A lone histidine, surrounded by lysines, sat midway along the largely helical patch of endolysin that this nanobody faced.

The endolysin target: MSSLMCMALVIFSEARGEPLKGKQAVAEVVATRSIEWNKDVCGVIYQKGQFTGIRNVKPPKEGTPARKEWEDCHAIAKKYVHDEKAVTKYKVKRPTNFTNRALYFNRGSSCSNGNYKITKIGNHVFCR

The starting nanobody: EVQLVESGGGLVQAGGSLRLSCVASGISISNLDMAWYRQPPGNERDWVATIHGGDTDYADSVKGRFTVSRDNAKNTLYLQMNSLEPEDTATYYCWDFDNDIWGQGTLVTVSS

Backbone model:
């Protein structure tokens, strides 16, 4: 499975129904993990115990109500996969992002496990 | 052999404009995901602008001043740079994400 498909699936699984920035923020967390943990995007996403809901998600069929949201997730995924490759392969400067390099997120307003709160977007809090 | 060649760089006064070109050979650029990056002297390459299909995206530092576009008939990616500032001084590169190919770069110098 390509990095693009892995990223699109995790955004759709984790941020379906969230605003545009909420979807982008999920992609930013995955990209940050890929860069800082030196793992490919799919390796981050399919790590045991991570994003377990993704295993039951498929791209919606053309003409279905969910298809537009899937396409939005896929477009977001392209940007962040491109950025991750530029940074990891070519040592390009990492673009500034609005989660300030968050590594974790959860639903609600408080971070789990003593993590530091960076921002809340939609129904998720983004943490480091 | 697939090749990207940037041109249009040069010396310009602050407030001026330049248009950069990235001419592709060996591939068609239509529908490719492509981007502009820049490397200021002594610094890392930094993202400037991306084009995917009909959608464009820009770094905050250039938003409203720079425009990326492509001309499929000329097989050329453009970067229109307006209201240039000394901080825009850099070597500018185009990148073809799909084929993982960079151009050799074109130098832009913005004098105060």
């Amino acid at each position: 499975m390509s990095s693009l498909m892995c990223m699109a699936l995790v955004i759709f699984s984790e941020a379906r129904g969230e605003p545009l920035k909420g979807k982008q923020a999920v992609a930013e967390v995955v990209a940050t993990r890929s860069i800082e943990w030196n793992k490919d995007v799919c390796g981050v996403i399919y790590q045991k115990g991570q994003f377990t809901g993704i295993r039951n998600v498929k791209p919606p069929k053309e003409g279905t109500p969910a298809r537009k949201e899937w396409e939005d997730c896929h477009a977001i995924a392209k940007k962040y996969v491109h950025d991750e490759k530029a940074v990891t392969k070519y040592k390009v400067k990492r673009p500034t992002n609005f989660t300030n390099r968050a590594l974790y997120f959860n639903r609600g307003s408080s971070c789990s496990n003593g993590n530091y709160k960076i921002t809340k977007i939609g129904n998720h809090v983004f943490c480091r | 052999e697939v090749q990207l060649v940037e041109s249009g760089g040069g010396l310009v006064q602050a407030g001026g404009s330049l248009r950069l070109s990235c001419v592709a050979s060996g591939i068609s650029i239509s529908n490719l995901d492509m981007a502009w990056y820049r490397q200021p002297p002594g610094n890392e390459r930094d993202w400037v602008a991306t084009i995917h299909g009909g959608d464009t995206d820009y770094a905050d530092s250039v938003k409203g001043r720079f425009t990326v576009s492509r001309d499929n008939a000329k097989n050329t990616l453009y970067l229109q740079m307006n209201s240039l500032e000394p901080e825009d001084t850099a070597t500018y590169y185009c990148w073809d994400f799909d084929n993982d190919i960079w151009g050799q770069g074109t130098l832009v110098t913005v004098s105060s």

Every structure and binding outcome here was computed rather than measured. Residues are numbered sequentially along each chain, not by an antibody scheme.

At the start, the binder's Asp33 and Phe97 lay against that histidine, His82. Asp33 also paired with the target's Lys78, and the binder's Asp100 with Lys85 and Lys89, while framework residues covered target positions from Ala86 to Lys93. Each mutant was built from the working design, the best so far, and replaced it only if predicted to bind better.

The first change was Asp57 to Trp, in CDR2, and the predicted effect was a tighter hold on the target. The aspartate had only grazed the target's Lys79. The indole packed against it, as the binder's Trp47 now did too. A lysine carries a long hydrocarbon stem beneath its charge, which a broad ring probably covered better. This mutant became the working design.

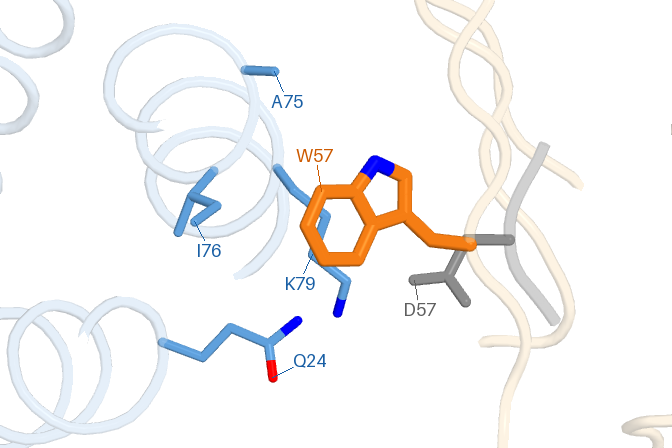
Asp57 to Trp near Gln24, Ala75, Ile76 and Lys79, with the old side chain gray, the new one orange and the target's residues blue. Each close-up shows one of several predicted models, with close polar atoms joined by dashes; the text counts only contacts that most of the models share.

Introducing Asp33 to Tyr, Asp55 to Ile and Phe97 to Met, one in each CDR, increased the predicted affinity. Tyr33 gave up the salt bridge to the target's Lys78, but lay across Lys78, Lys79 and His82 and hydrogen-bonded to the backbone of Ala75. Met97 bonded through its own backbone to His82, while Ile55 merely brushed the target. Elsewhere, the binder's Thr50 met Lys79, its Asp98 paired with Lys78, its Trp57 bonded to Gln24, and its Asp46 lost a salt bridge to Lys93. No single mutation could take the credit, and all three were carried forward.

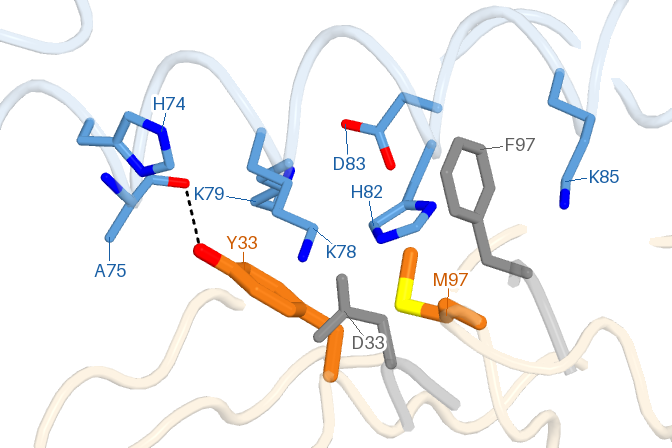
Asp33 to Tyr and Phe97 to Met, with target residues including Ala75, Lys78, Lys79 and His82.

What Asn31 to Gly in CDR1 produced, together with Gly54 to Ser and Ile55 to Leu in CDR2, was tighter modelled binding. Positions 31 and 54 had no lasting contact with the target before or after, whereas Leu55 settled against the target's Leu20. That hydrophobic contact was a plausible cause, though the glycine changes could also have altered the loops. All three entered the working design.

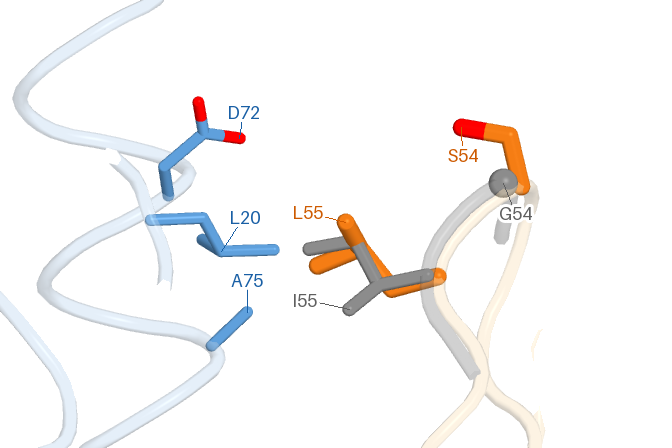
Ile55 to Leu and Gly54 to Ser, with the target's Leu20, Asp72 and Ala75.

With Trp57 to Glu introduced, the computed affinity fell sharply. A carboxylate might seem a natural partner for the target's Lys79, but the glutamate hardly reached it. The binder's Tyr33 and Thr50 also came off that lysine, and Tyr33 lost its bond to Ala75, suggesting that the indole had supported its neighbours. The tryptophan stayed.

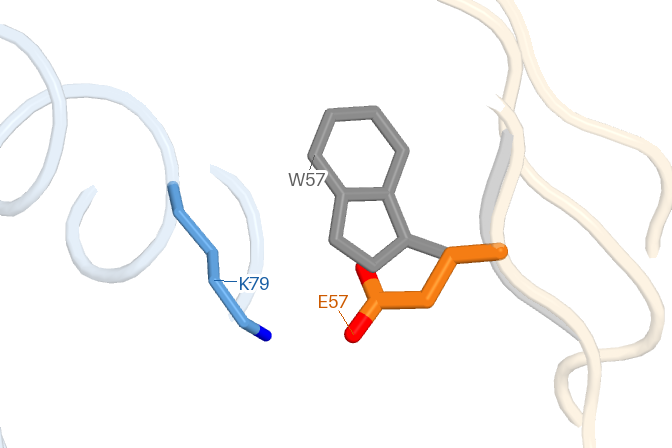
Trp57 to Glu beside the target's Lys79, with the old binder laid onto the new pose.

Once Leu55 to Phe and the CDR3 mutations Asp98 to Asn and Asp100 to Leu were in the sequence, the expected affinity was far lower. Phe55 touched more of the target, adding Asp72 and Ala75 to Leu20. But Asn98 scarcely met Lys78 or His82, and Leu100, though it rested on Lys89 and Tyr90, could form no salt bridge. Removing acids from so basic a surface probably outweighed the added packing.

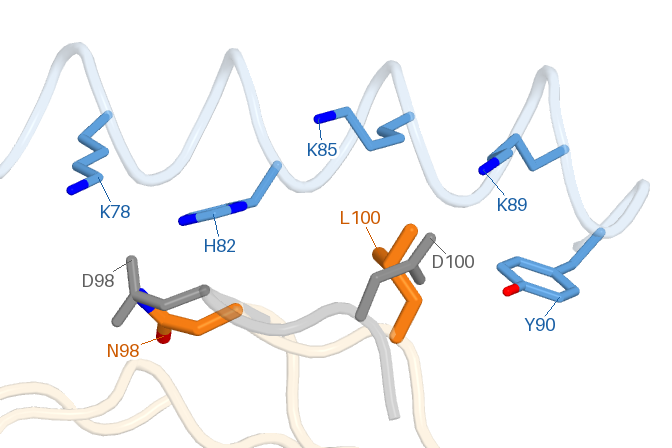
Asp100 to Leu and Asp98 to Asn, with the target's Lys78, His82, Lys85, Lys89 and Tyr90.

Changing Tyr33 to Arg made the predicted hold much looser. Arginine still lay against the target's Lys78 and His82, but made none of the tyrosine's contacts with Ala75 and Lys79. The binder's Thr50 left Lys79, and its Asp98 lost the hydrogen bond to His82. A positive charge among lysines was probably a poor exchange for the ring.

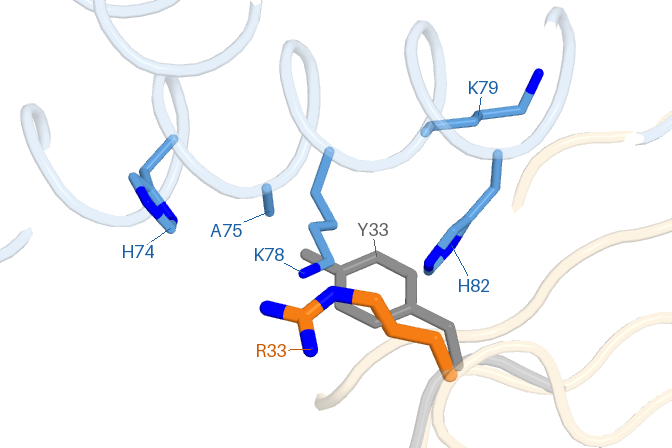
Tyr33 to Arg among the target's His74, Ala75, Lys78, Lys79 and His82.

Combining Tyr33 to Arg with Trp57 to Phe and Met97 to Ile greatly decreased the modelled affinity. This mutant could not be placed reliably on the target, so there were no new contacts to interpret. Since the arginine had been damaging alone, the result said little about phenylalanine at 57.

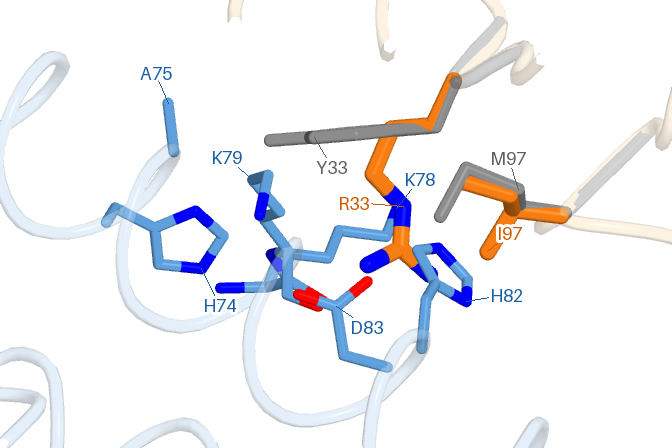
Tyr33 to Arg and Met97 to Ile, laid onto the earlier design's pose near the target's Lys78, Lys79 and His82.

Thr50 to Ser, in CDR2, produced much weaker predicted binding. Threonine had packed against the target's Lys79, and serine, only a methyl group smaller, kept no stable contact. That methyl apparently helped enclose the lysine's stem.

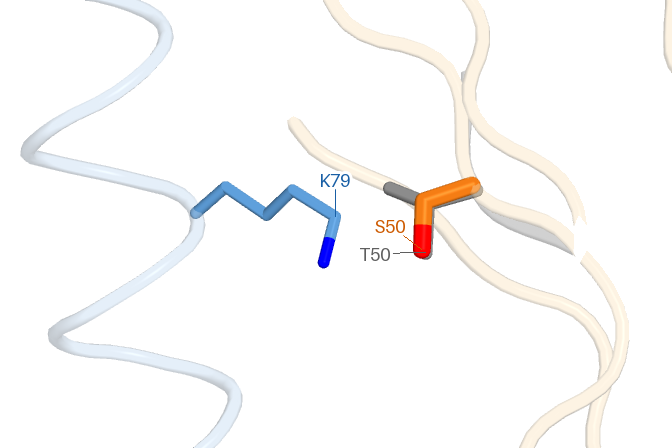
Thr50 to Ser beside the target's Lys79.

With Thr50 to Ile, Trp57 to Tyr and Asp98 to Ile introduced, the computed affinity dropped steeply. The original residues had between them engaged the target's Lys78, Lys79 and His82. No trustworthy arrangement emerged for the mutant, so the loss could not be traced to any one replacement.

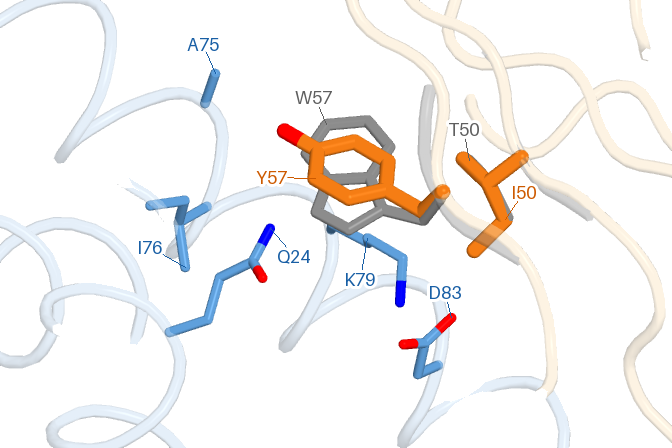
Trp57 to Tyr and Thr50 to Ile, laid onto the earlier design's pose near the target's Gln24, Lys79 and Asp83.

Once Thr50 to Ile alone was in the sequence, the expected affinity was much lower. Isoleucine still touched the target's Lys79. Farther away, the binder's Asp100 lost its salt bridge to Lys85 while its Asp46 regained the one to Lys93. These contacts did not readily explain so large a loss. Taken with the serine, the result suggested that both threonine's size and its hydroxyl mattered.

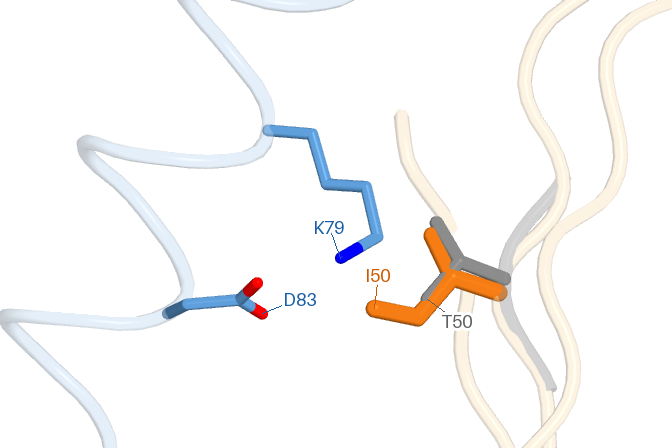
Thr50 to Ile, with the target's Lys79 and Asp83.

The next change, Met97 to Ile in CDR3, left the modelled grip far looser. Isoleucine remained against the target's His82, but the backbone hydrogen bond to that histidine disappeared, as did the bond from the binder's Asp98. Branching close to the main chain may have nudged the loop out of position.

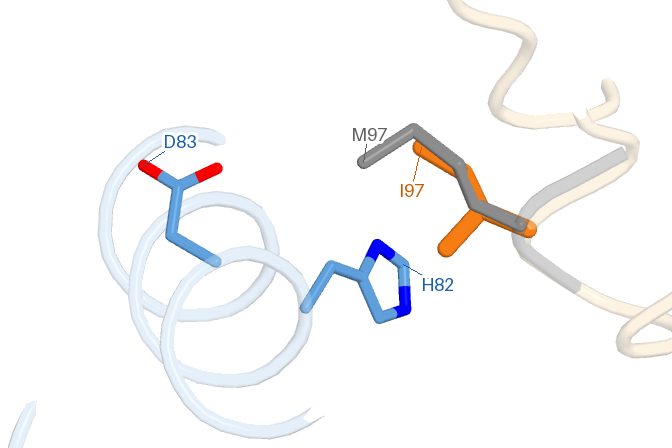
Met97 to Ile, with the target's His82 and Asp83.

Introducing Leu55 to Ser cut the predicted affinity severely. The small polar side chain lost touch with the target's Leu20, and the binder's Asp100 also lost its salt bridge to Lys85. This supported the idea that the contact between the leucines helped anchor that edge of the interface.

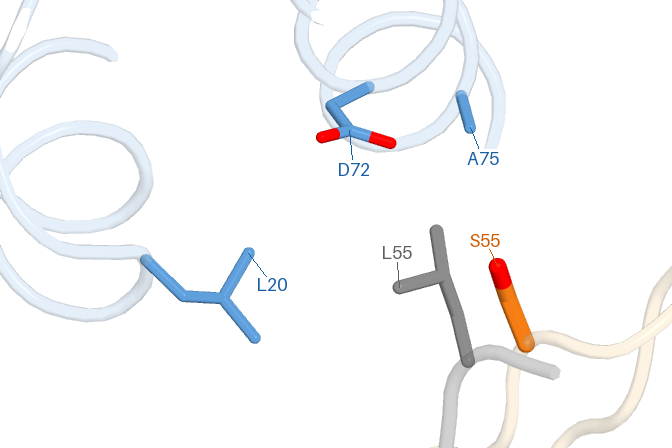
Leu55 to Ser, with the target's Leu20, Asp72 and Ala75.

What Met97 to Leu produced was weaker computed binding, a milder loss than with isoleucine. Leucine likewise packed against the target's His82 without the backbone hydrogen bond, but this time the binder's Asp98 kept its own bond. Unbranched, flexible methionine seemed to let the loop sit best against the histidine.

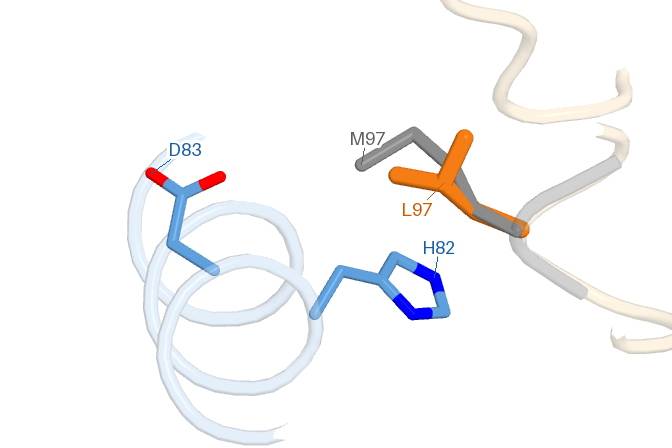
Met97 to Leu, with the target's His82 and Asp83.

With Asp100 to Trp introduced, the modelled affinity fell a long way. The indole spread over the target's Lys85, Lys89 and Tyr90, and the binder's Trp102 gained contact with Val92. Gone, however, were the salt bridges to those lysines and the hydrogen bond to Tyr90. Here, unlike at Lys79, pairing the charge appeared to matter more than covering the stem.

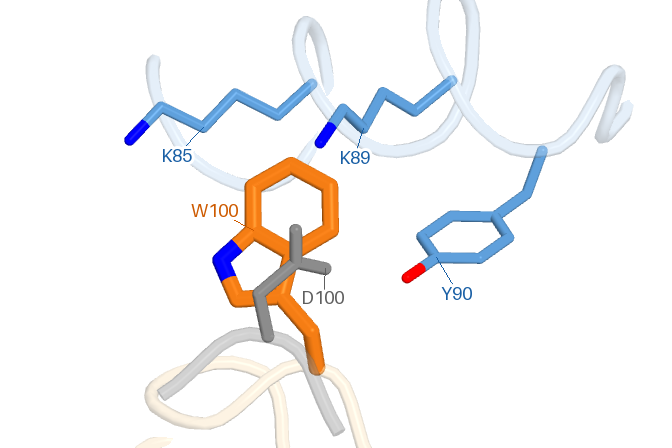
Asp100 to Trp among the target's Lys85, Lys89 and Tyr90.

Once Tyr33 to Ser, Thr50 to Leu and Asp100 to Ser were in place, the predicted affinity was far lower. Ser33 hydrogen-bonded to the target's Lys78 but reached none of the tyrosine's other partners, and Ser100 offered only a hydrogen bond to Lys85. Leu50 stayed on Lys79. New packing by the binder's His52 on Ala75 and its Trp57 on Gln24 evidently did not compensate, though the blame could not be divided among the mutations.

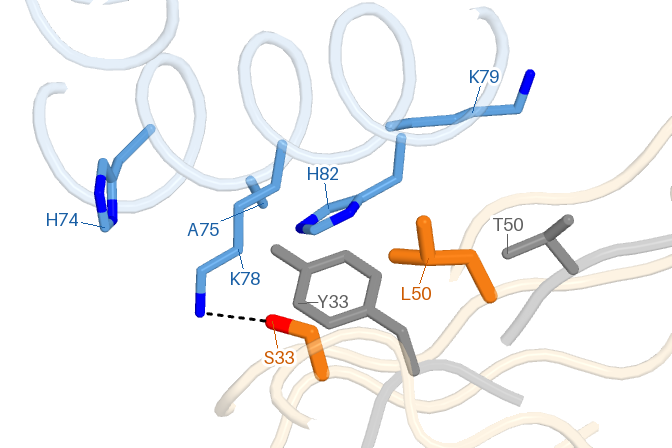
Tyr33 to Ser and Thr50 to Leu, with target residues including Ala75, Lys78, Lys79 and His82.

Changing Trp57 back to Asp gave a much looser computed hold. The aspartate made no persistent contact, and the binder also lost the bond from Tyr33 to the target's Ala75, the packing of Thr50 on Lys79 and the bond from Asp98 to His82. As with glutamate, removing the ring seemed to unsettle the surrounding interface.

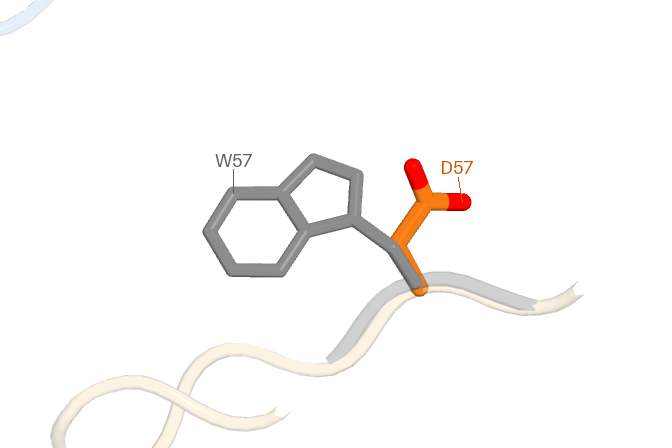
Trp57 to Asp, with the old binder laid onto the new pose and no target residue close enough to be drawn.

Introducing Tyr33 to Trp, Leu55 to Ile and Trp57 to Asp decreased the expected affinity. Trp33 lay on the target's Lys78 and Lys79 but missed Ala75 and His82, Ile55 came away from Leu20, and Asp57 only skimmed Lys79. The binder's Met97 and Asp98 also lost their hydrogen bonds to His82. The loss was smaller than with Asp57 alone, perhaps because the new indole covered Lys79, but no mutant isolated that effect.

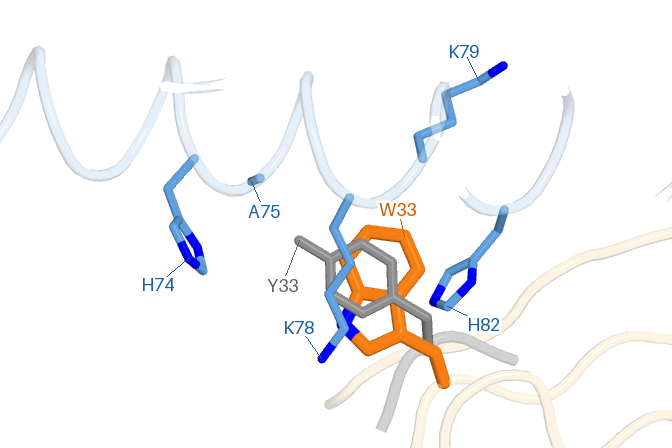
Tyr33 to Trp among the target's His74, Ala75, Lys78, Lys79 and His82.

Asp100 to Arg produced far weaker predicted binding. The mutant had no dependable position on the target, so its contacts could not be read. The likely cause was repulsion, with a positive charge placed where the aspartate had paired with the target's Lys85 and Lys89.

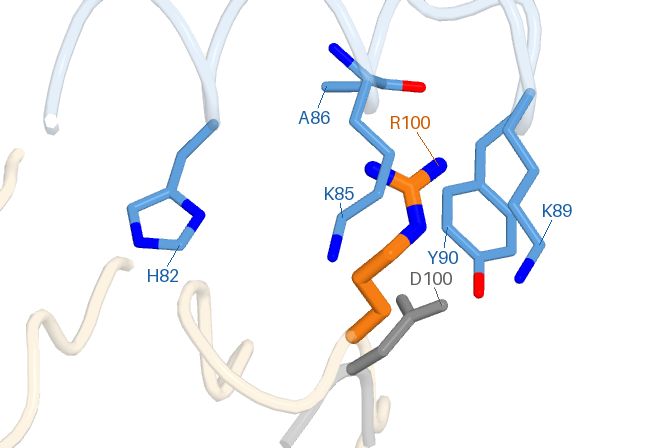
Asp100 to Arg, laid onto the earlier design's pose near the target's Lys85, Lys89 and Tyr90.

The best design overall was therefore the third mutant, which carried Asn31 to Gly, Asp33 to Tyr, Gly54 to Ser, Asp55 to Leu, Asp57 to Trp and Phe97 to Met relative to the start. It was predicted to bind far better than the starting nanobody, with a confidently modelled interface.

Its sequence: EVQLVESGGGLVQAGGSLRLSCVASGISISGLYMAWYRQPPGNERDWVATIHGSLTWYADSVKGRFTVSRDNAKNTLYLQMNSLEPEDTATYYCWDMDNDIWGQGTLVTVSS

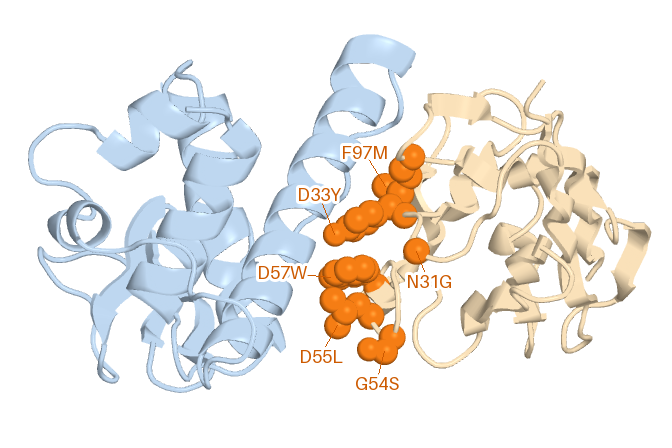
The whole final complex, with the target pale blue, the binder pale orange and the side chains that differ from the start as orange spheres.

The predictions favored treating this target's lysines in two ways. Around Lys79 they favored packing, supplied by the binder's Trp57, Tyr33 and Thr50 alongside Trp47, with the tyrosine also bonding to the target's backbone. At Lys78, Lys85 and Lys89 they favored acidic partners, the binder's Asp98 and Asp100, although position 98 was never changed alone. Methionine at 97 best suited the target's His82, and leucine at 55 its Leu20. The binder's Tyr37, Glu44 to Asp46, Trp95 and Trp102 completed the interface but went untested.

The things to avoid were positive charge at binder positions 33 and 100, acids at 57, branched side chains at 97, a small polar residue at 55, and even modest substitutions at 50. Nor was an extra contact enough to improve predicted binding: the salt bridge from the binder's Asp46 to the target's Lys93 returned in several poorer mutants, and a large ring at 100 could not stand in for a well-placed carboxylate.